# Substitutions in a minibinder against a Corynebacterium SCP orthologue domain

The target is a bacterial SCP orthologue domain-containing protein from Corynebacterium.

Target sequence: MLDVWPWVKDPENESRPSRSAVAAAVRLTTAQLEQDAPGHSVEVRVPPFAAVQCIEGSVHRRGTPPNVVQCDALTWLRLAGGIIDLDGAVTAGAEVSGAHAGDVSHWIPVVRGI

Starting binder sequence: SERERLDEEVDRIKDEVGMESFRRAYRLGLQPFWSEFFERQERILERFERRLYRASPEERERLKEEMRRAMPAMLEYLAREQAQ

In silico complex, binder last:
Amino acid sequence: MLDVWPWVKDPENESRPSRSAVAAAVRLTTAQLEQDAPGHSVEVRVPPFAAVQCIEGSVHRRGTPPNVVQCDALTWLRLAGGIIDLDGAVTAGAEVSGAHAGDVSHWIPVVRGI
Amino acid sequence: SERERLDEEVDRIKDEVGMESFRRAYRLGLQPFWSEFFERQERILERFERRLYRASPEERERLKEEMRRAMPAMLEYLAREQAQ
């Protein structure tokens, strides 16, 4: 079951779904971002479940991404669903670094109709 | 319920080991292999599930260490593939 969105919308009042449901939602939404915005300039990391590179732009040699967005699963899913923006994700604990990490905002929400 | 608490504890252990393994993979530069890494990591974590559910709290600590020790072989395999 991939219906995490009631919990993502209202985490204080809805039970957290199983680990496998959360992992599947994270993997699907990060894969969708990678598909929508292919590239290697920004790495989005949602450990321990997923990391993708996305968005066209400059890259460092040898695979070090110049721009990073890292956050936990709940914060990522709230961002991906458009419930919070990138500033809201930072307030919730997301690590955002690099001059162009904000380009992620052009592709949010990743999922509509939640 | 007692089952819900056990589910949460088993999930917490898998997340902890998974987080450590992810950090190691990132440090090793395995970004080109993310899809295969996450698939292999999950299979390793799932191999321990039944044993985790049966274990006492003390046995779970030993199993957690055993789970940690299962990751280096997978990471080394992927690192060798990258070098080729």

All structures and outcomes described here are predictions from a structural model and have not been verified by measurement.

Step 1. D to K at position 15 accompanies F to I at position 38. Binder D15 (helix 1) forms a salt bridge with target R19, and F38 (helix 2) rests on target F49 and A50. Introduce both and the result is a large decline in predicted binding. No reliable pose emerges. Lysine would face a like charge and isoleucine offers less surface, but their effects cannot be separated.

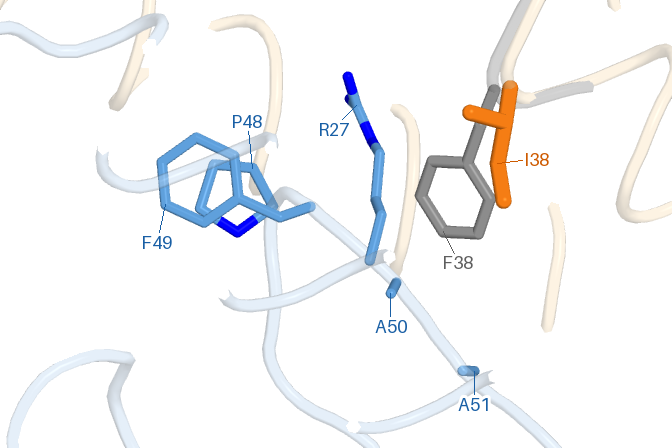
F38I near target R27, P48, F49, A50 and A51, overlaid on the parent's pose, with the old side chain gray, the new one orange and target residues blue. Only one of the repeated predictions is pictured each time, with dashes for its possible hydrogen bonds; the description keeps to bonds found in a majority of the models.

Step 2. Q to S at position 31 alters a binder loop residue that only grazes target E43. The predicted affinity is greatly improved, and this variant becomes the parent. S31 hydrogen-bonds to E43, and binder E46 gains a salt bridge with target R19. The short hydroxyl side chain probably suits the acid better than a long, flexible amide.

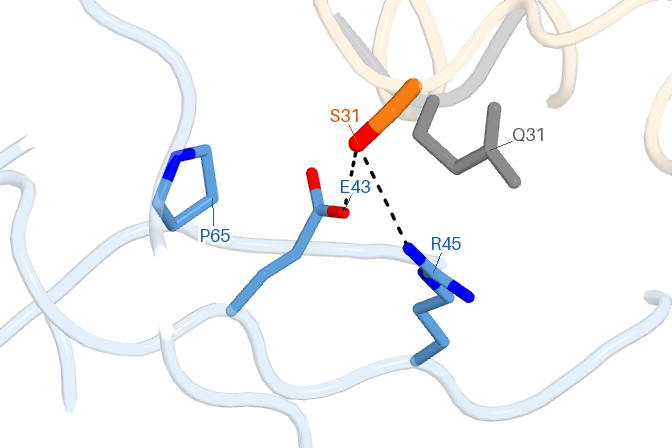
Q31S near target E43, R45 and P65, with the old binder overlaid on the new pose.

Step 3. G to V at position 18 accompanies F to Y at position 38. Binder G18 (helix 1) skims target P48, while F38 now covers target P47 through A51. With this pair, the modelled complex seems far more loosely bound. No dependable pose is found. Either a branched side chain near P48 or a hydroxyl on the nonpolar patch could be responsible.

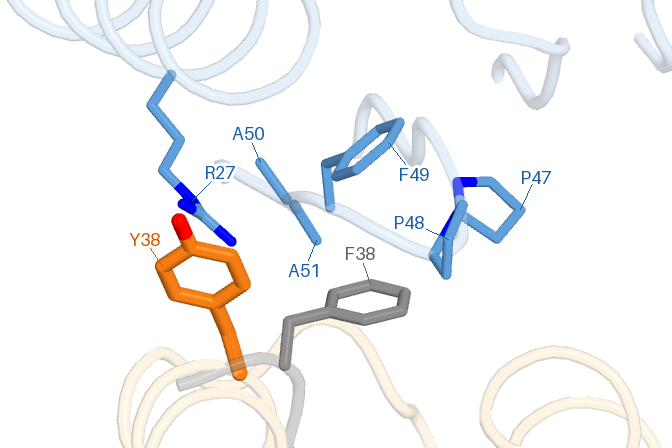
F38Y near target R27 and P47 through A51, overlaid on the parent's pose.

Step 4. F to L at position 22 replaces a helix 1 ring lying against target P47 and Q70. Introduce it and predicted binding falls sharply. L22 touches P47 and P48 but not Q70. Other contacts rearrange, and binder D11 loses its hydrogen bond to the target R19 backbone. The broad ring may be needed to seat the helix.

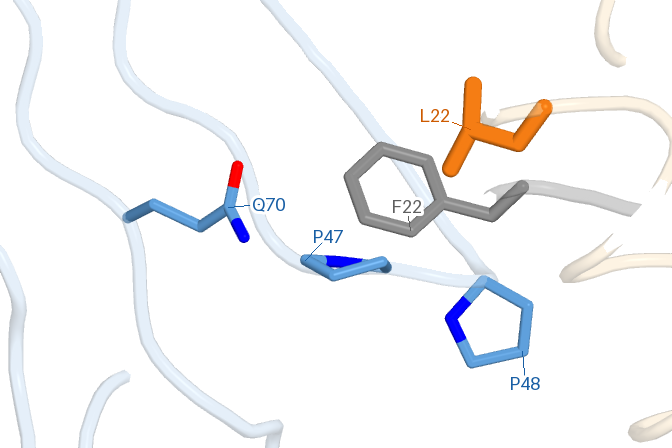
F22L beside target P47, P48 and Q70.

Step 5. F to I at position 38, now alone, replaces the ring spanning target P47 through A51. The computed affinity is severely compromised. I38 reaches only F49 and A50, and the salt bridge from binder E46 to target R19 disappears. In this parent, the smaller side chain apparently leaves too much of the patch uncovered.

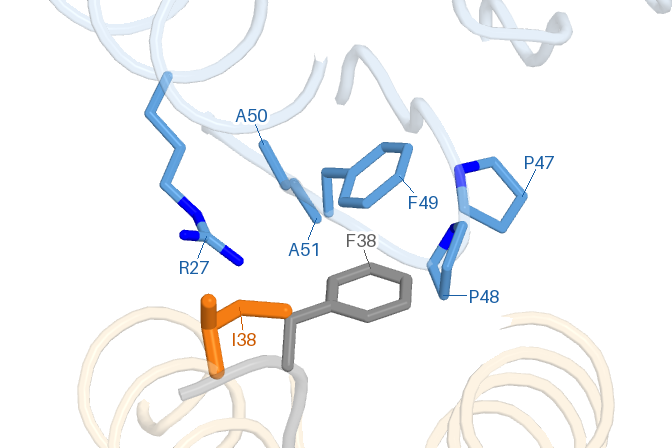
F38I near target R27 and P47 through A51.

Step 6. M to V at position 19 accompanies L to W at position 45. Binder M19 (helix 1) lies over target P47 and P48, and L45 (helix 2) brushes target R19. With both, the modelled complex seems much more loosely bound. V19 retains only P48, W45 adds no real contact, and binder D11 loses its backbone hydrogen bond. Valine's shorter reach is a plausible cause, although the bulky tryptophan may contribute.

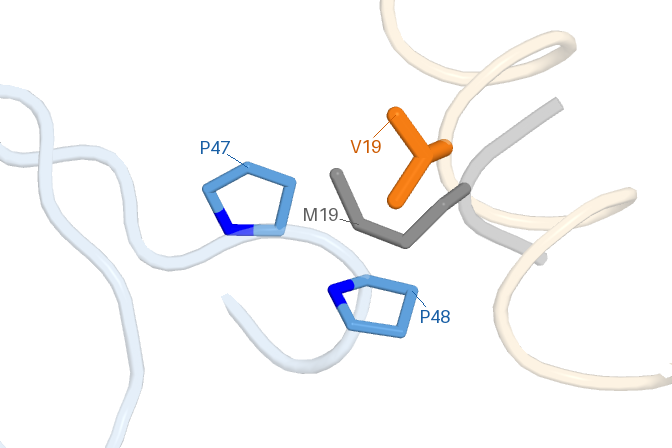
M19V beside target P47 and P48.

Step 7. E to L at position 42 replaces a helix 2 acid that pairs with target R19 and R27. Introduce it and the model predicts a steep decline in binding. It cannot place the binder with confidence. Leucine offers the arginines no countercharge, which suggests that this acid is an anchor.

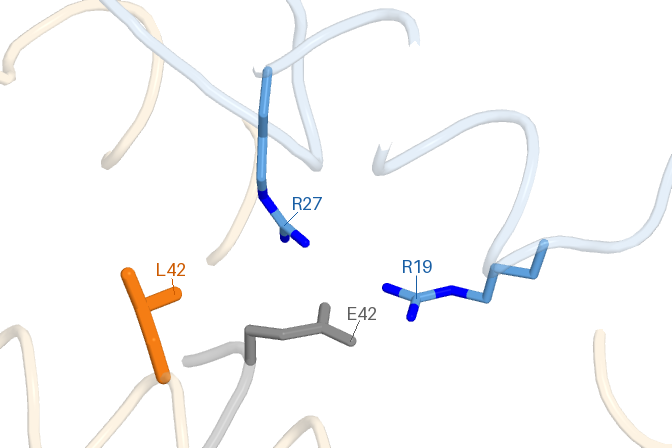
E42L near target R19 and R27, overlaid on the parent's pose.

Step 8. F to Y at position 38 accompanies Q to R at position 82. Binder F38 covers target P47 through A51, whereas Q82 (helix 3) has no persistent contact. The expected affinity is heavily compromised. Y38 keeps F49, A50 and A51 but loses both prolines, and binder D11 and E46 lose their polar links to target R19. Since R82 stays off the interface, the added hydroxyl is the likelier cause.

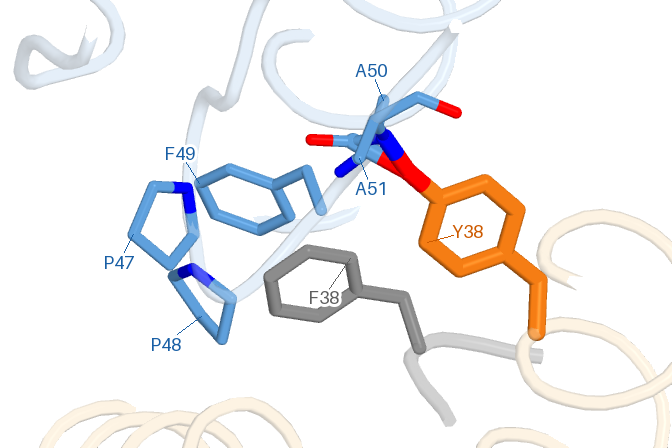
F38Y beside target P47 through A51.

Step 9. S to D at position 35 accompanies Q to D at position 84. Binder S35 (helix 2) grazes target A51, and the terminal Q84 grazes target R62. With these substitutions, the modelled complex seems more loosely bound. D35 remains marginal and D84 makes no lasting contact, while binder F38 loses target P47 and binder E46 loses target R19. A charge beside the nonpolar patch may be unfavorable, but neither substitution is isolated.

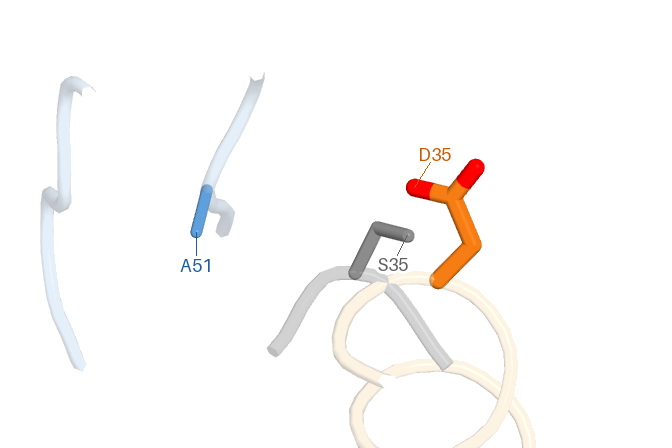
S35D beside target A51.

Step 10. E to R at position 8 accompanies Y to V at position 26, both in helix 1. Binder E8 has no stable contact, and Y26 lightly touches target R45 and Q70. Introduce the pair and predicted binding improves, making this the new parent. R8 stays clear of the target. V26 and binder F22 now pack against R45, binder D15 meets target P48, and binder W34 hydrogen-bonds to target E43. Some contacts lapse, including the E46 salt bridge. Compact valine may let the helix settle against R45, though a contribution from R8 cannot be excluded.

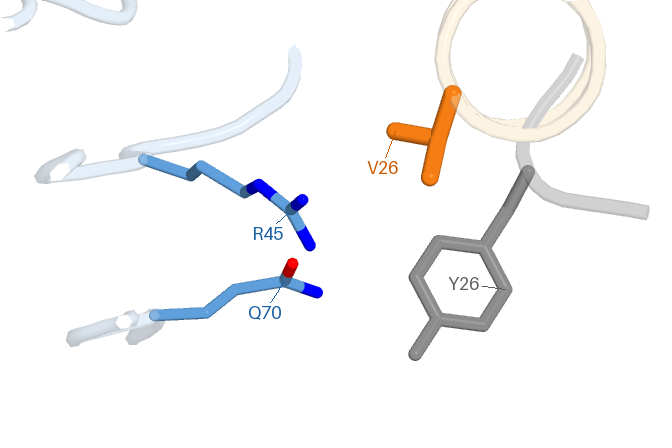
Y26V beside target R45 and Q70.

Step 11. D to W at position 11 accompanies W to H at position 34. Binder D11 (helix 1) hydrogen-bonds to the target R19 backbone, and W34 (helix 2) engages target E43 and A51. The predicted affinity is essentially unaltered, so the parent stays. H34 makes no lasting contact, but W11 lies against target R16, R19 and V22. Binder S31, P32 and the F33 backbone pick up target R45, Q53 and E43, respectively. Gains and losses may cancel.

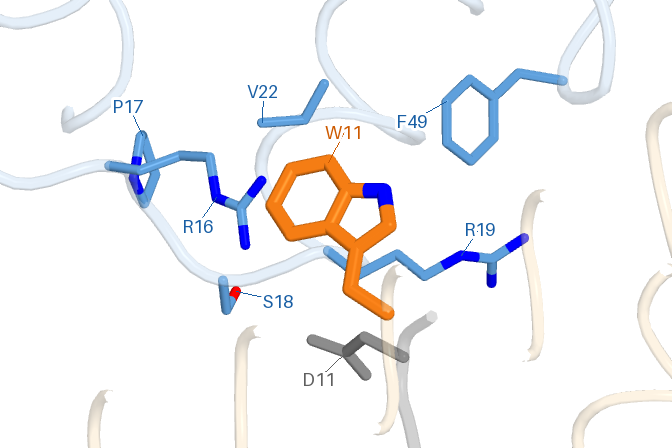
D11W near target R16 through R19, V22 and F49.

Step 12. D to F at position 11 accompanies F to T at position 22. Binder D11 bonds to the target R19 backbone, and F22 lies on target R45 and P47. With both, the modelled complex seems far more loosely bound. F11 packs against target R16 and R19, and the binder E46 salt bridge returns, but T22 retains only P47. Steps 4 and 11 point toward the lost ring at position 22 as the main cause.

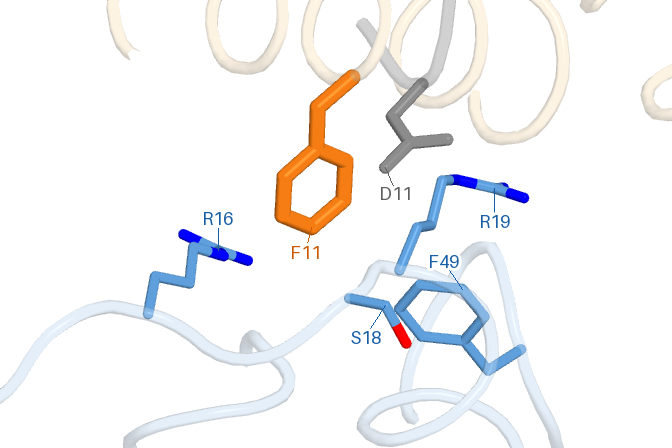
D11F near target R16, S18, R19 and F49.

Step 13. G to A at position 18 accompanies V to E at position 26. Binder G18 skims target P48, and V26 rests on target R45. Introduce both and there is no appreciable shift in predicted binding, so neither is kept. A18 packs against P48, while E26 hydrogen-bonds to target Q70 but sits near the like charge of target E95. That repulsion may offset the new contacts.

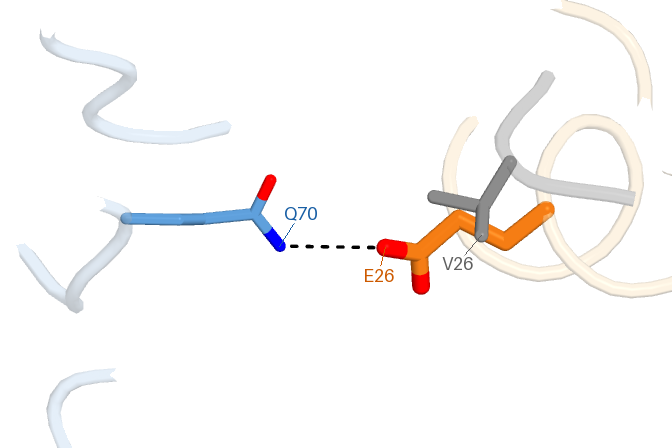
V26E beside target Q70, with the old binder overlaid on the new pose.

Step 14. K to N at position 14 accompanies L to V at position 45. Binder K14 (helix 1) lies against target R19 despite their shared charge, and L45 brushes the same arginine. The computed affinity is compromised. Both replacements keep similar contacts, but binder D11 and E42 lose their polar links to R19. The longer original side chains may help hold the arginine in place.

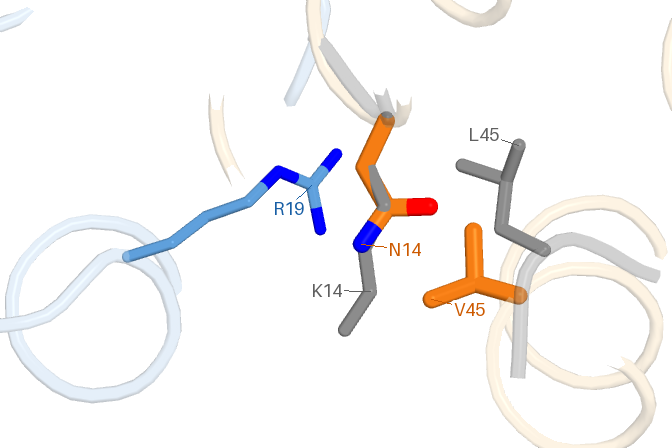
K14N and L45V beside target R19.

Step 15. F to I at position 38 is applied to the current parent, where the ring covers target P48 through A51. With it, the modelled complex seems about as tightly bound, and the parent is retained. I38 again reaches only F49 and A50, but binder F22 now extends over P48, A50 and A51. This compensation, absent in step 5, may explain the different outcome.

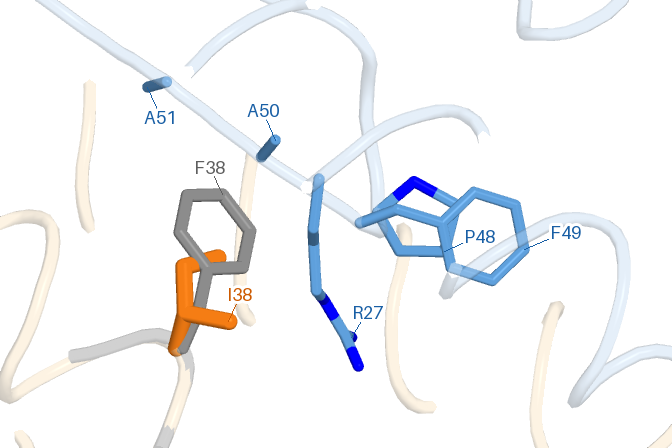
F38I near target R27 and P48 through A51.

Step 16. E to D at position 49 shortens a helix 2 acid with no persistent target contact. Introduce it and predicted binding shows no real shift, so it is not kept. D49 also stays off the interface and preserves the charge, which probably explains the tolerance.

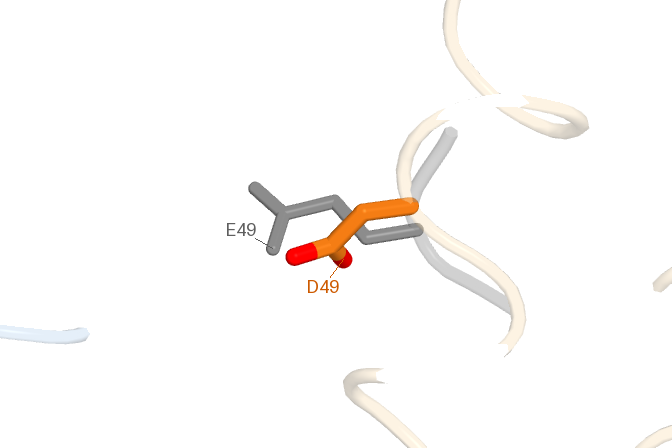
E49D, with no target residue close enough to draw.

The best design is the parent from step 10, carrying E8R, Y26V and Q31S. It is predicted to bind far better than the starting design, with a confidently modelled interface.

Final binder sequence: SERERLDREVDRIKDEVGMESFRRAVRLGLSPFWSEFFERQERILERFERRLYRASPEERERLKEEMRRAMPAMLEYLAREQAQ

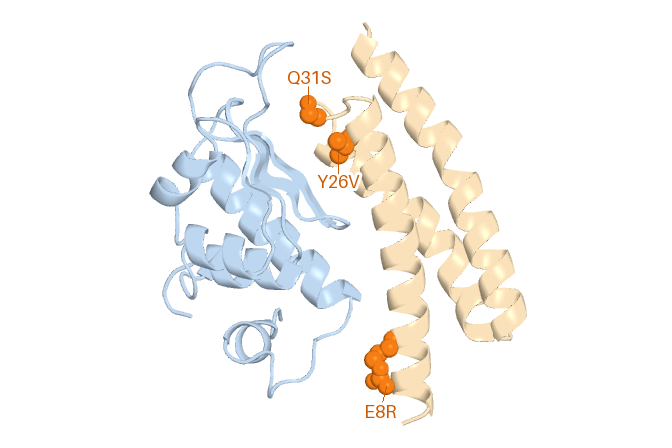
The final complex, with the target pale blue, the binder pale orange and side chains that differ from the start as orange spheres.

The predictions favor nonpolar coverage of target P47 through A51, supplied by binder M19, F22 and F38. Position 22 appears to need its ring, and the long methionine seems preferable at 19. Phenylalanine is the safest choice at 38, where both tyrosine variants fare poorly and isoleucine is tolerated only when F22 covers for it.

Around target R19, the predictions favor acids at binder positions 15 and especially 42, with K14 and L45 retained. Binder D11 and Q41 add hydrogen bonds to the target backbone at R19 and P48, although D11 and W34 can be replaced together at little predicted cost. Near target E43 and R45, the favored combination is a small serine at 31, a compact valine at 26 and W34 as a hydrogen-bond donor. The changes to avoid are removing the acid at 42, shrinking position 22 and, less certainly, placing polar groups against the nonpolar patch.